# Swaps in a minibinder against a bacterial thioesterase superfamily protein

Target sequence: MKEYDFVMEMEVRDYELDLQGIVNNAVYQNYLEHCRHKYLRAIGINFGEMHDDGMDPVVTRSEIDYIQSLRSGDLFYVGVKLSHEGRLRHVFHQEIVRLIDEAIICKAKITATVLKNGRPSPAPEFQQAAEEFRAREGVGFRV

Starting binder: EPAYKLYRQDGKYIAIVYARRRSPEIEELVRQLKAIGVAVLLVRNRGVTNEETIRQLRELLRALQ

This is the structural model for those sequences.
Amino acid sequence: MKEYDFVMEMEVRDYELDLQGIVNNAVYQNYLEHCRHKYLRAIGINFGEMHDDGMDPVVTRSEIDYIQSLRSGDLFYVGVKLSHEGRLRHVFHQEIVRLIDEAIICKAKITATVLKNGRPSPAPEFQQAAEEFRAREGVGFRV
Amino acid sequence: EPAYKLYRQDGKYIAIVYARRRSPEIEELVRQLKAIGVAVLLVRNRGVTNEETIRQLRELLRALQ
């Protein structure tokens, strides 16, 4: 069982299904991204202020394991935990889990860098905000 | 304001429970819901008080037992 910094619930929408009646593989990236955006806001990252300061986060690599499919009406959650690789790479570890049976649907490792005025920057406030959030909120946010 | 959403799928209840913060009382109620077969996800929501969540989960447990 994996501990997350943050989780959010979602449900499959019918327009996300392919002709086989399962969620299109590309849609899983949208679920993962939406969760990352909510997580960053929850830990205190203000995207408007970042952009005004010339700082733009950019995903540089997405590694996704598709384990099981989601179907019409499925309820699931997306979980996220932030780590890093060196000074420049912020790494989001994410999972998608179906609620009815806790089946692991998807596992992901998403690597991002922050561009400051177009150049890679460490942007330590991401890791600092995550650390403060974990200290304040505790580990094992999912129950 | 509701402190949970309840769904029924394939003969099983699924509850998404909203709480302002973690607490031993809410975690115990979640465990009791799981023990009677409810799939439960606990999510933070600052629009609800823990007291209201506790009250509504106790009502839910009584209704489902």
């Amino acid at each position: 069982m994996k501990e997350y910094d943050f989780v959010m619930e979602m449900e499959v929408r019918d327009y996300e299904l392919d002709l086989q009646g399962i969620v299109n593989n590309a849609v899983y990236q949208n679920y993962l991204e939406h969760c990352r955006h909510k997580y960053l806001r929850a830990i205190g990252i203000n995207f408007g202020e970042m952009h005004d300061d010339g700082m733009d986060p950019v995903v540089t690599r997405s590694e996704i394991d598709y384990i099981q499919s989601l179907r019409s009406g499925d309820l699931f959650y997306v979980g996220v935990k932030l780590s890093h690789e060196g000074r420049l790479r912020h790494v989001f570890h994410q999972e998608i889990v179906r609620l009815i049976d806790e089946a692991i649907i998807c596992k992901a490792k998403i690597t991002a860098t922050v561009l400051k005025n177009g150049r890679p920057s460490p942007a330590p406030e991401f890791q600092q905000a995550a650390e403060e959030f974990r200290a304040r909120e505790g580990v094992g946010f999912r129950v | 304001e509701p402190a949970y959403k309840l769904y029924r799928q394939d003969g099983k209840y699924i509850a998404i429970v909203y709480a302002r913060r973690r607490s031993p009382e809410i975690e115990e109620l979640v465990r009791q819901l799981k023990a009677i077969g409810v799939a439960v996800l606990l999510v933070r929501n600052r629009g609800v008080t823990n007291e209201e969540t506790i009250r509504q989960l106790r009502e839910l447990l009584r209704a489902l037992q």

All structures and binding outcomes here were computed, not measured.

## 1. V40F

Binder V40, on strand 3, grazed target V143. The V40F swap left predicted affinity about the same, and the starting design remained the incumbent. F40 settled against V143, but the closer contact apparently added little.

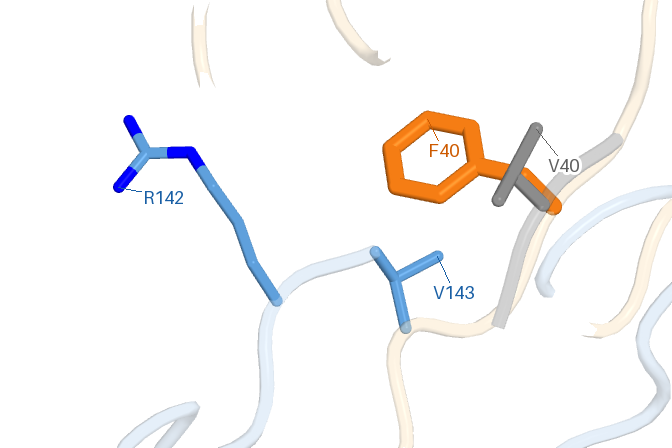
V40F near target R142 and V143, with the old side chain gray, the new one orange and target residues blue. In every panel, a dashed line is a polar contact in that particular model; the text counts only contacts that most of the models share.

## 2. L41Y

Binder L41, on strand 3, rested against target Y77, L99 and R142. The short version for L41Y: much worse predicted binding. The candidate had no reliable placement on the target. A bulky ring with a hydroxyl probably did not suit this largely hydrophobic patch.

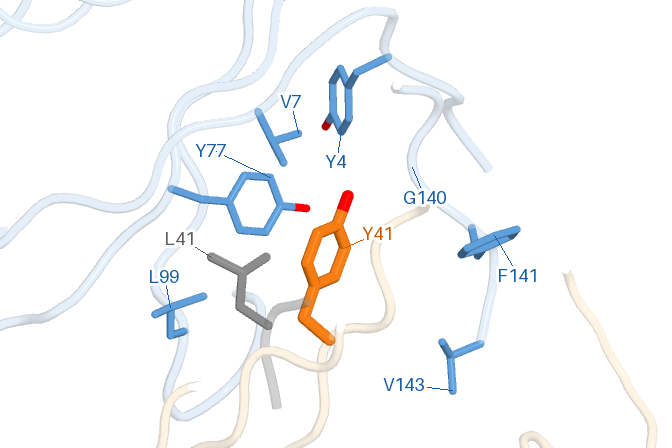
L41Y among target residues including V7, Y77 and L99.

## 3. A19S

Binder A19, on strand 2, had no consistent target contact. Against the incumbent, A19S won on predicted affinity and was carried forward. S19 added a hydroxyl and brushed target F141, too faint a contact to explain the gain.

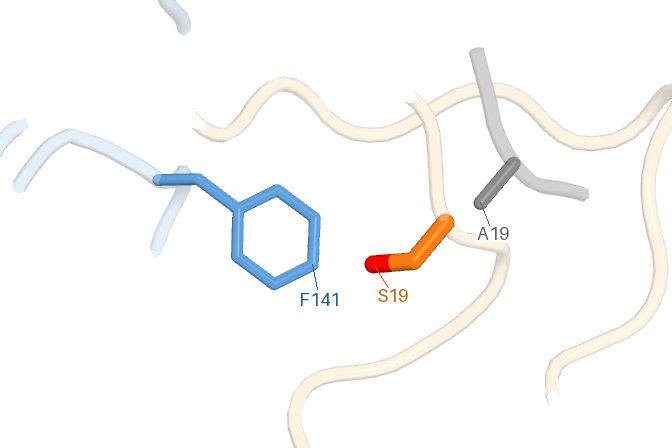
A19S beside target F141.

## 4. I14M/K34I/A39Y/V40L

Binder I14, on strand 2, lay against target L75, L99 and I100, and binder A39 also met I100. Binder K34, on helix 1, contacted target V143, as V40 did faintly. Adding these swaps was predicted to make binding far weaker. No dependable complex emerged. Reshaping the hydrophobic fit around I100 may have hurt, but no swap was isolated.

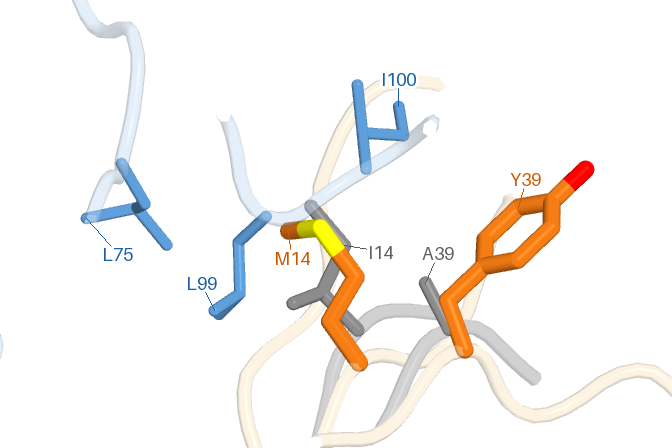
I14M and A39Y near target L75, L99 and I100.

## 5. I14T/V30I/V40A/R44Y

Binder I14 covered target L75, L99 and I100, while binder V30 had no steady partner and V40 grazed target V143. Binder R44 lay against target F141 and E137, giving E137 a salt bridge and a hydrogen bond to its backbone. The swaps severely compromised predicted affinity. The binding position was uncertain, though a smaller, polar residue at 14 could have covered the hydrophobic patch poorly.

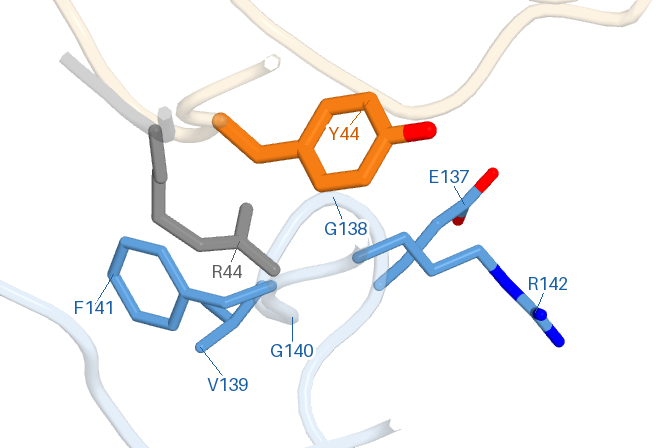
R44Y along target E137 to R142.

## 6. L41M

In the incumbent, binder L41 contacted target Y77 and L99. The short version for L41M: much worse binding expected. M41 kept both partners and reached target V7, while binder Q9 traded its hydrogen bond to the target G73 backbone for contact with I100. Since tyrosine also lost here, leucine's compact, branched shape seemed to matter beyond hydrophobicity.

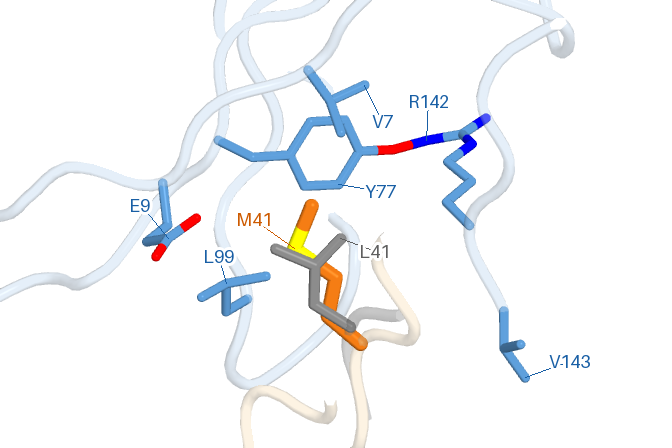
L41M among target residues including V7, Y77 and L99.

## 7. S19G/V40E/L41A/R44L

Binder S19 and V40 brushed target F141 and V143, respectively. Binder L41 met target Y77 and L99, and binder R44 engaged E137 and F141. Against the incumbent, this candidate lost heavily on predicted affinity.

The binder shifted: G19 had no steady contact, A41 only grazed V143, and L44 met target V7. E40 lay against target L99 and the similarly charged E102. Repulsion and lost packing at 41 were plausible causes.

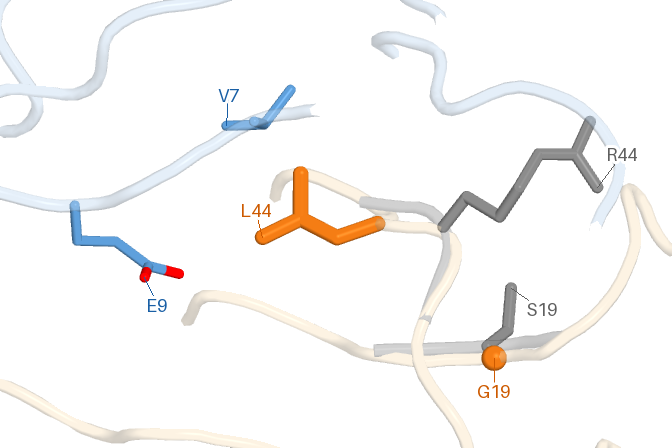
R44L and S19G with target V7 and E9, the old binder overlaid on the new pose.

## 8. I16S

Binder I16, on strand 2, pressed against target E9 and L99. Adding I16S was predicted to weaken binding greatly. S16 hydrogen-bonded to E9 but left L99. Among other changes, binder I14 lost target L75, and binder R44 lost its salt bridge. The new polar bond apparently could not replace hydrophobic bulk.

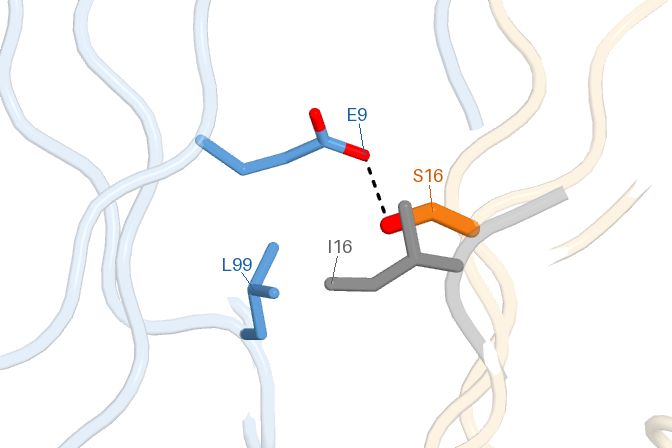
I16S beside target E9 and L99.

## 9. I14Y/R20V/R22I/R44E

Binder I14 covered target L75, L99 and I100. Of the binder's loop arginines, R20 had no steady partner and R22 met target F141, while strand residue R44 engaged E137 and F141. The swaps sharply reduced predicted affinity. No trustworthy pose emerged, so repulsion between binder E44 and target E137 remained only one possible cause.

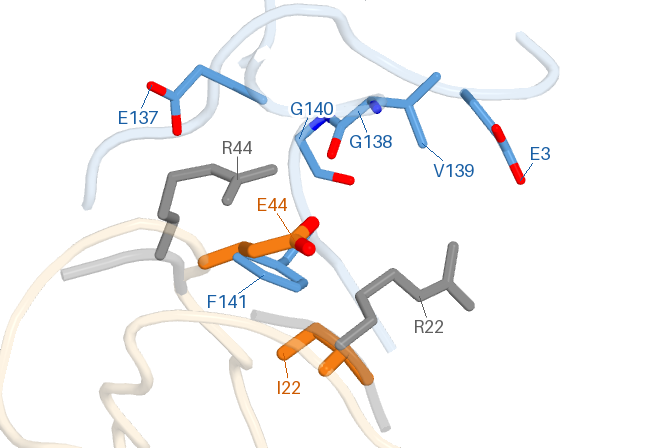
R44E and R22I near target E3, E137 and F141, the variant overlaid on the earlier pose.

## 10. V43L

Binder V43, on strand 3, lightly touched target V7 and E9. The short version for V43L: far worse predicted binding. L43 sat against V7, and binder Q9 again exchanged its bond to target G73 for contact with I100. Leucine lacks valine's strand-favoring beta branch, which may have mattered, but the contacts gave no clear explanation.

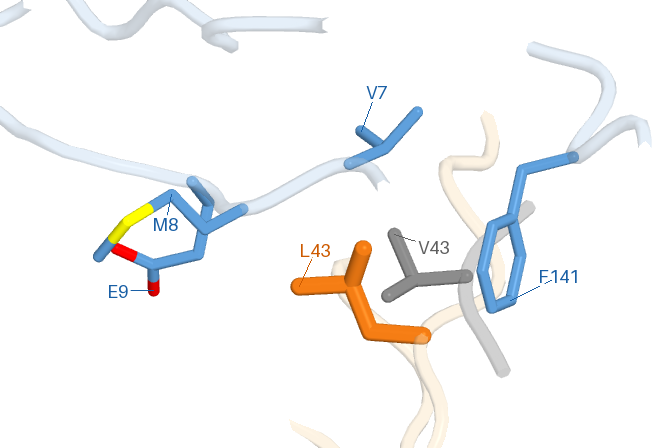
V43L near target V7, M8, E9 and F141.

## 11. Y18K/S19A/V40I/R46S

Binder Y18 hydrogen-bonded to target E9, and binder R46 formed a salt bridge with target E137. Binder S19 and V40 skimmed target F141 and V143. Against the incumbent, the candidate lost on predicted affinity. K18, A19 and S46 had no steady contacts, and I40 still only skimmed V143. Losing two polar links and undoing A19S could each have contributed.

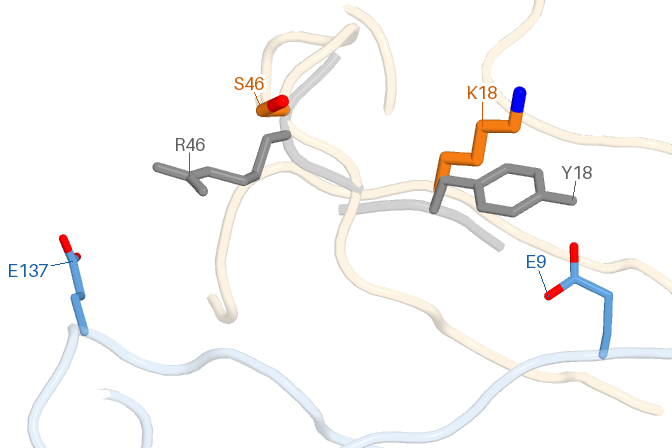
Y18K and R46S with target E9 and E137.

## 12. K12Y/S19M/L41F/R44L

Binder K12 hydrogen-bonded to the target I100 backbone, and binder S19 brushed target F141. Binder L41 met target Y77 and L99, while binder R44 engaged E137 and F141. Adding these swaps was expected to make binding much weaker. The complex could not be modelled with confidence. The ring at 41 recalled L41Y, although the other swaps could have shared the blame.

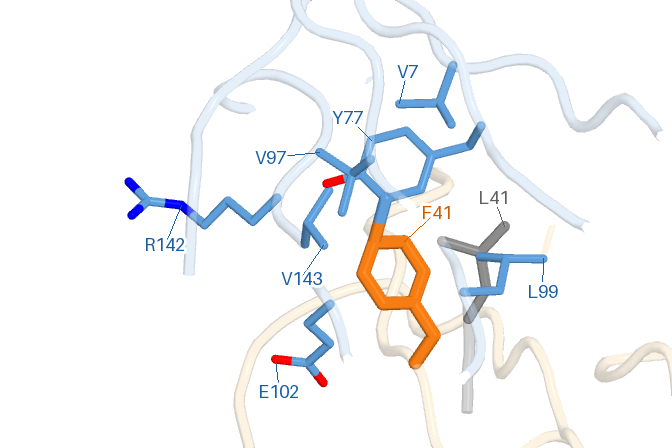
L41F among target residues including Y77, L99 and R142.

## 13. R44A

Binder R44, on strand 3, lay against target E137 and F141, holding E137 by both charge and a hydrogen bond. The R44A swap boosted predicted affinity and joined A19S in the incumbent.

A44 nestled against target G140 and F141 and made a backbone-to-backbone hydrogen bond with G140. Binder R21 gained a bond to the target R136 backbone. The small side chain probably let the strand pair with the target's C-terminal stretch, outweighing the lost salt bridge.

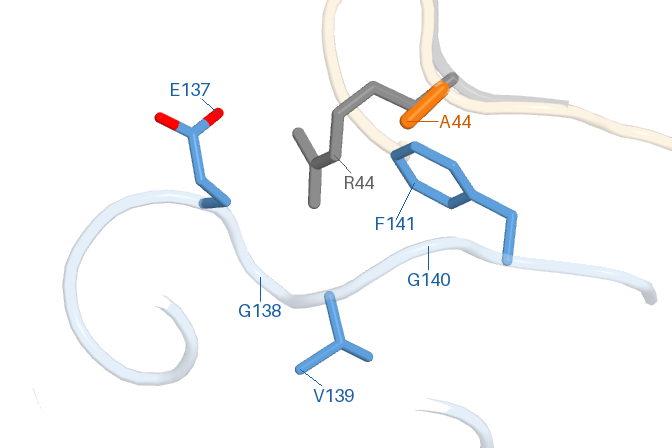
R44A along target E137 to F141.

## 14. K12R/V30L/L41M/L42E

Binder K12 held target I100, and binder V30 grazed target V143. Binder L41 contacted target V7, Y77, L99 and R142, while its neighbor L42 met target F141 and V143 and paired backbones with R142. The short version: much worse binding predicted. No reliable placement emerged. L41M had already been costly alone, and a charge at 42 likely suited its hydrophobic partners poorly.

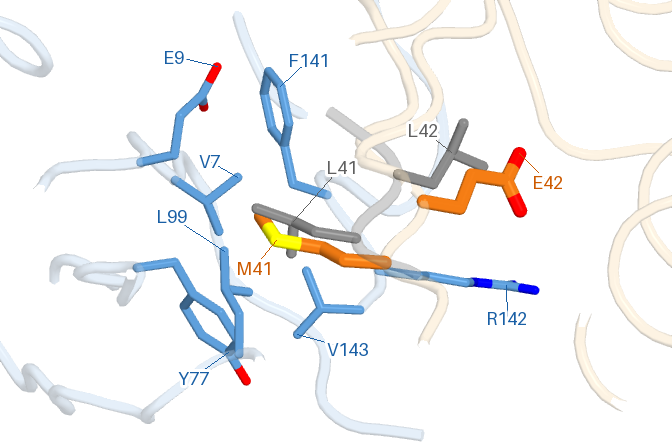
L41M and L42E near target Y77, L99 and F141 to V143.

## 15. Q9R/R22K/E27K/R46H

Binder Q9 bonded to the target G73 backbone, and binder R22 and E27 met target F141 and V143, respectively. Binder R46 paired with target E137, close to the positive R136. Against the incumbent, this candidate lost on modelled affinity.

R9 kept G73 and added target L75 and a salt bridge to E11, while K22 bonded to the backbone of target G138 and G140. However, K27 and H46 had no steady partners, and binder R21 and K34 lost hydrogen bonds. These losses may have outweighed the additions.

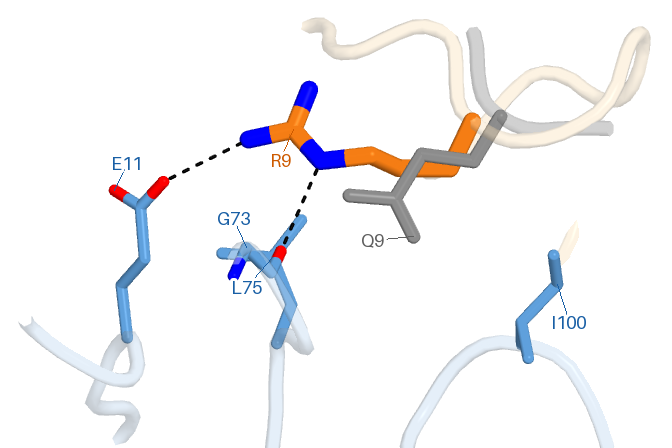
Q9R near target E11, G73, L75 and I100.

## 16. K12S

Binder K12, on strand 2, lay along target I100 and hydrogen-bonded to its backbone. Adding K12S was predicted to make binding far weaker. S12 scarcely reached I100, and binder Q9 and R21 lost hydrogen bonds, although binder R46 gained a salt bridge to target E9. Serine was probably too short to supply either lysine's packing or its bond.

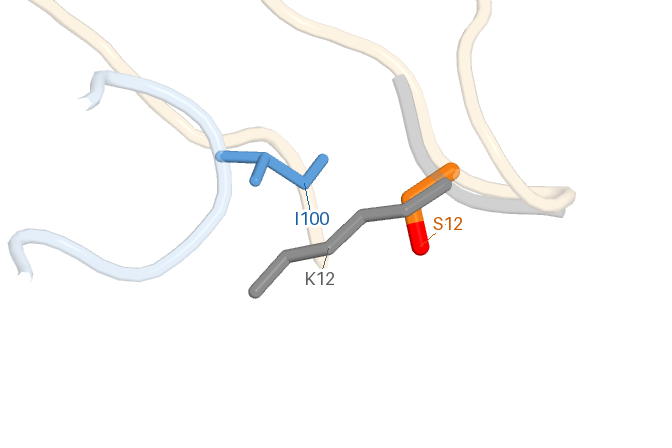
K12S beside target I100.

## 17. D10R/R21K/V43I/N45D

In the binder's loops, D10 grazed target I100, R21 bonded to the target R136 backbone, and N45 had no steady partner. Binder V43 skimmed target V7, E9, G140 and F141. The swaps boosted predicted affinity, and all were kept.

R10 settled against I100 and I43 against V7 and E9, while binder K5 gained a salt bridge to E9. K21 only brushed target E137 and F141, and D45 remained unengaged. Unlike leucine, isoleucine added bulk at 43 while keeping the beta branch. That may have helped, but no single swap could be credited.

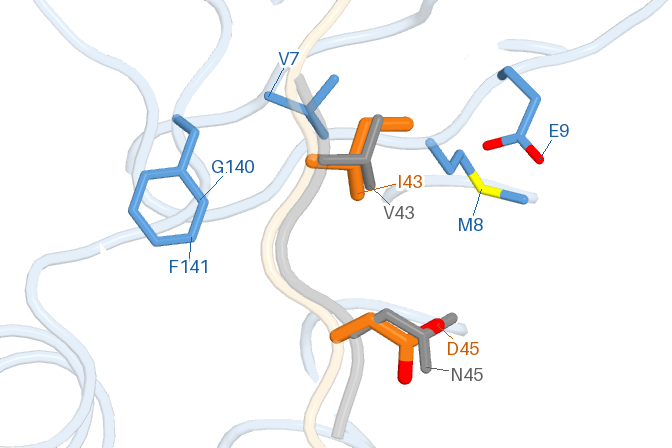
V43I and N45D near target V7, E9, G140 and F141.

## The best design and what the target favored

The best design carried D10R/A19S/R21K/V43I/R44A/N45D. Its predicted binding was far better than the start's, with a confidently modelled interface.

Final binder: EPAYKLYRQRGKYIAIVYSRKRSPEIEELVRQLKAIGVAVLLIADRGVTNEETIRQLRELLRALQ

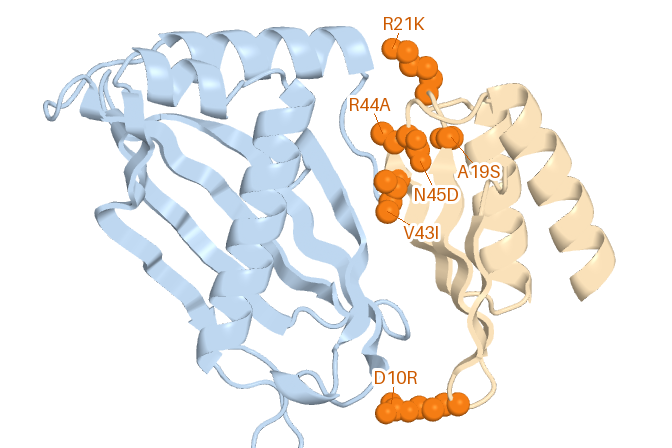
The final complex, with the target pale blue, the binder pale orange and side chains that differ from the start as orange spheres.

The predictions favored a sheet of branched hydrophobic residues, binder I14, I16, L41 and I43, over target V7, L75, Y77, L99 and I100. Single swaps supported leucine at 41 and isoleucine at 16, whereas I14 was changed only in combinations. Beside this patch, binder L42 and a small alanine at 44 paired backbones with target R142 and G140.

At the rim, the predictions favored a long lysine at binder position 12 and serine at 19. The best design also linked binder K5 and Y18 to target E9, binder R22 to target E3, and binder R46 to target E137.

The predictions argued against tyrosine or methionine at binder position 41, serine at 12 or 16, and leucine at 43. Acidic residues at 40, 42 and 44 appeared only in losing combinations, making them a less certain warning.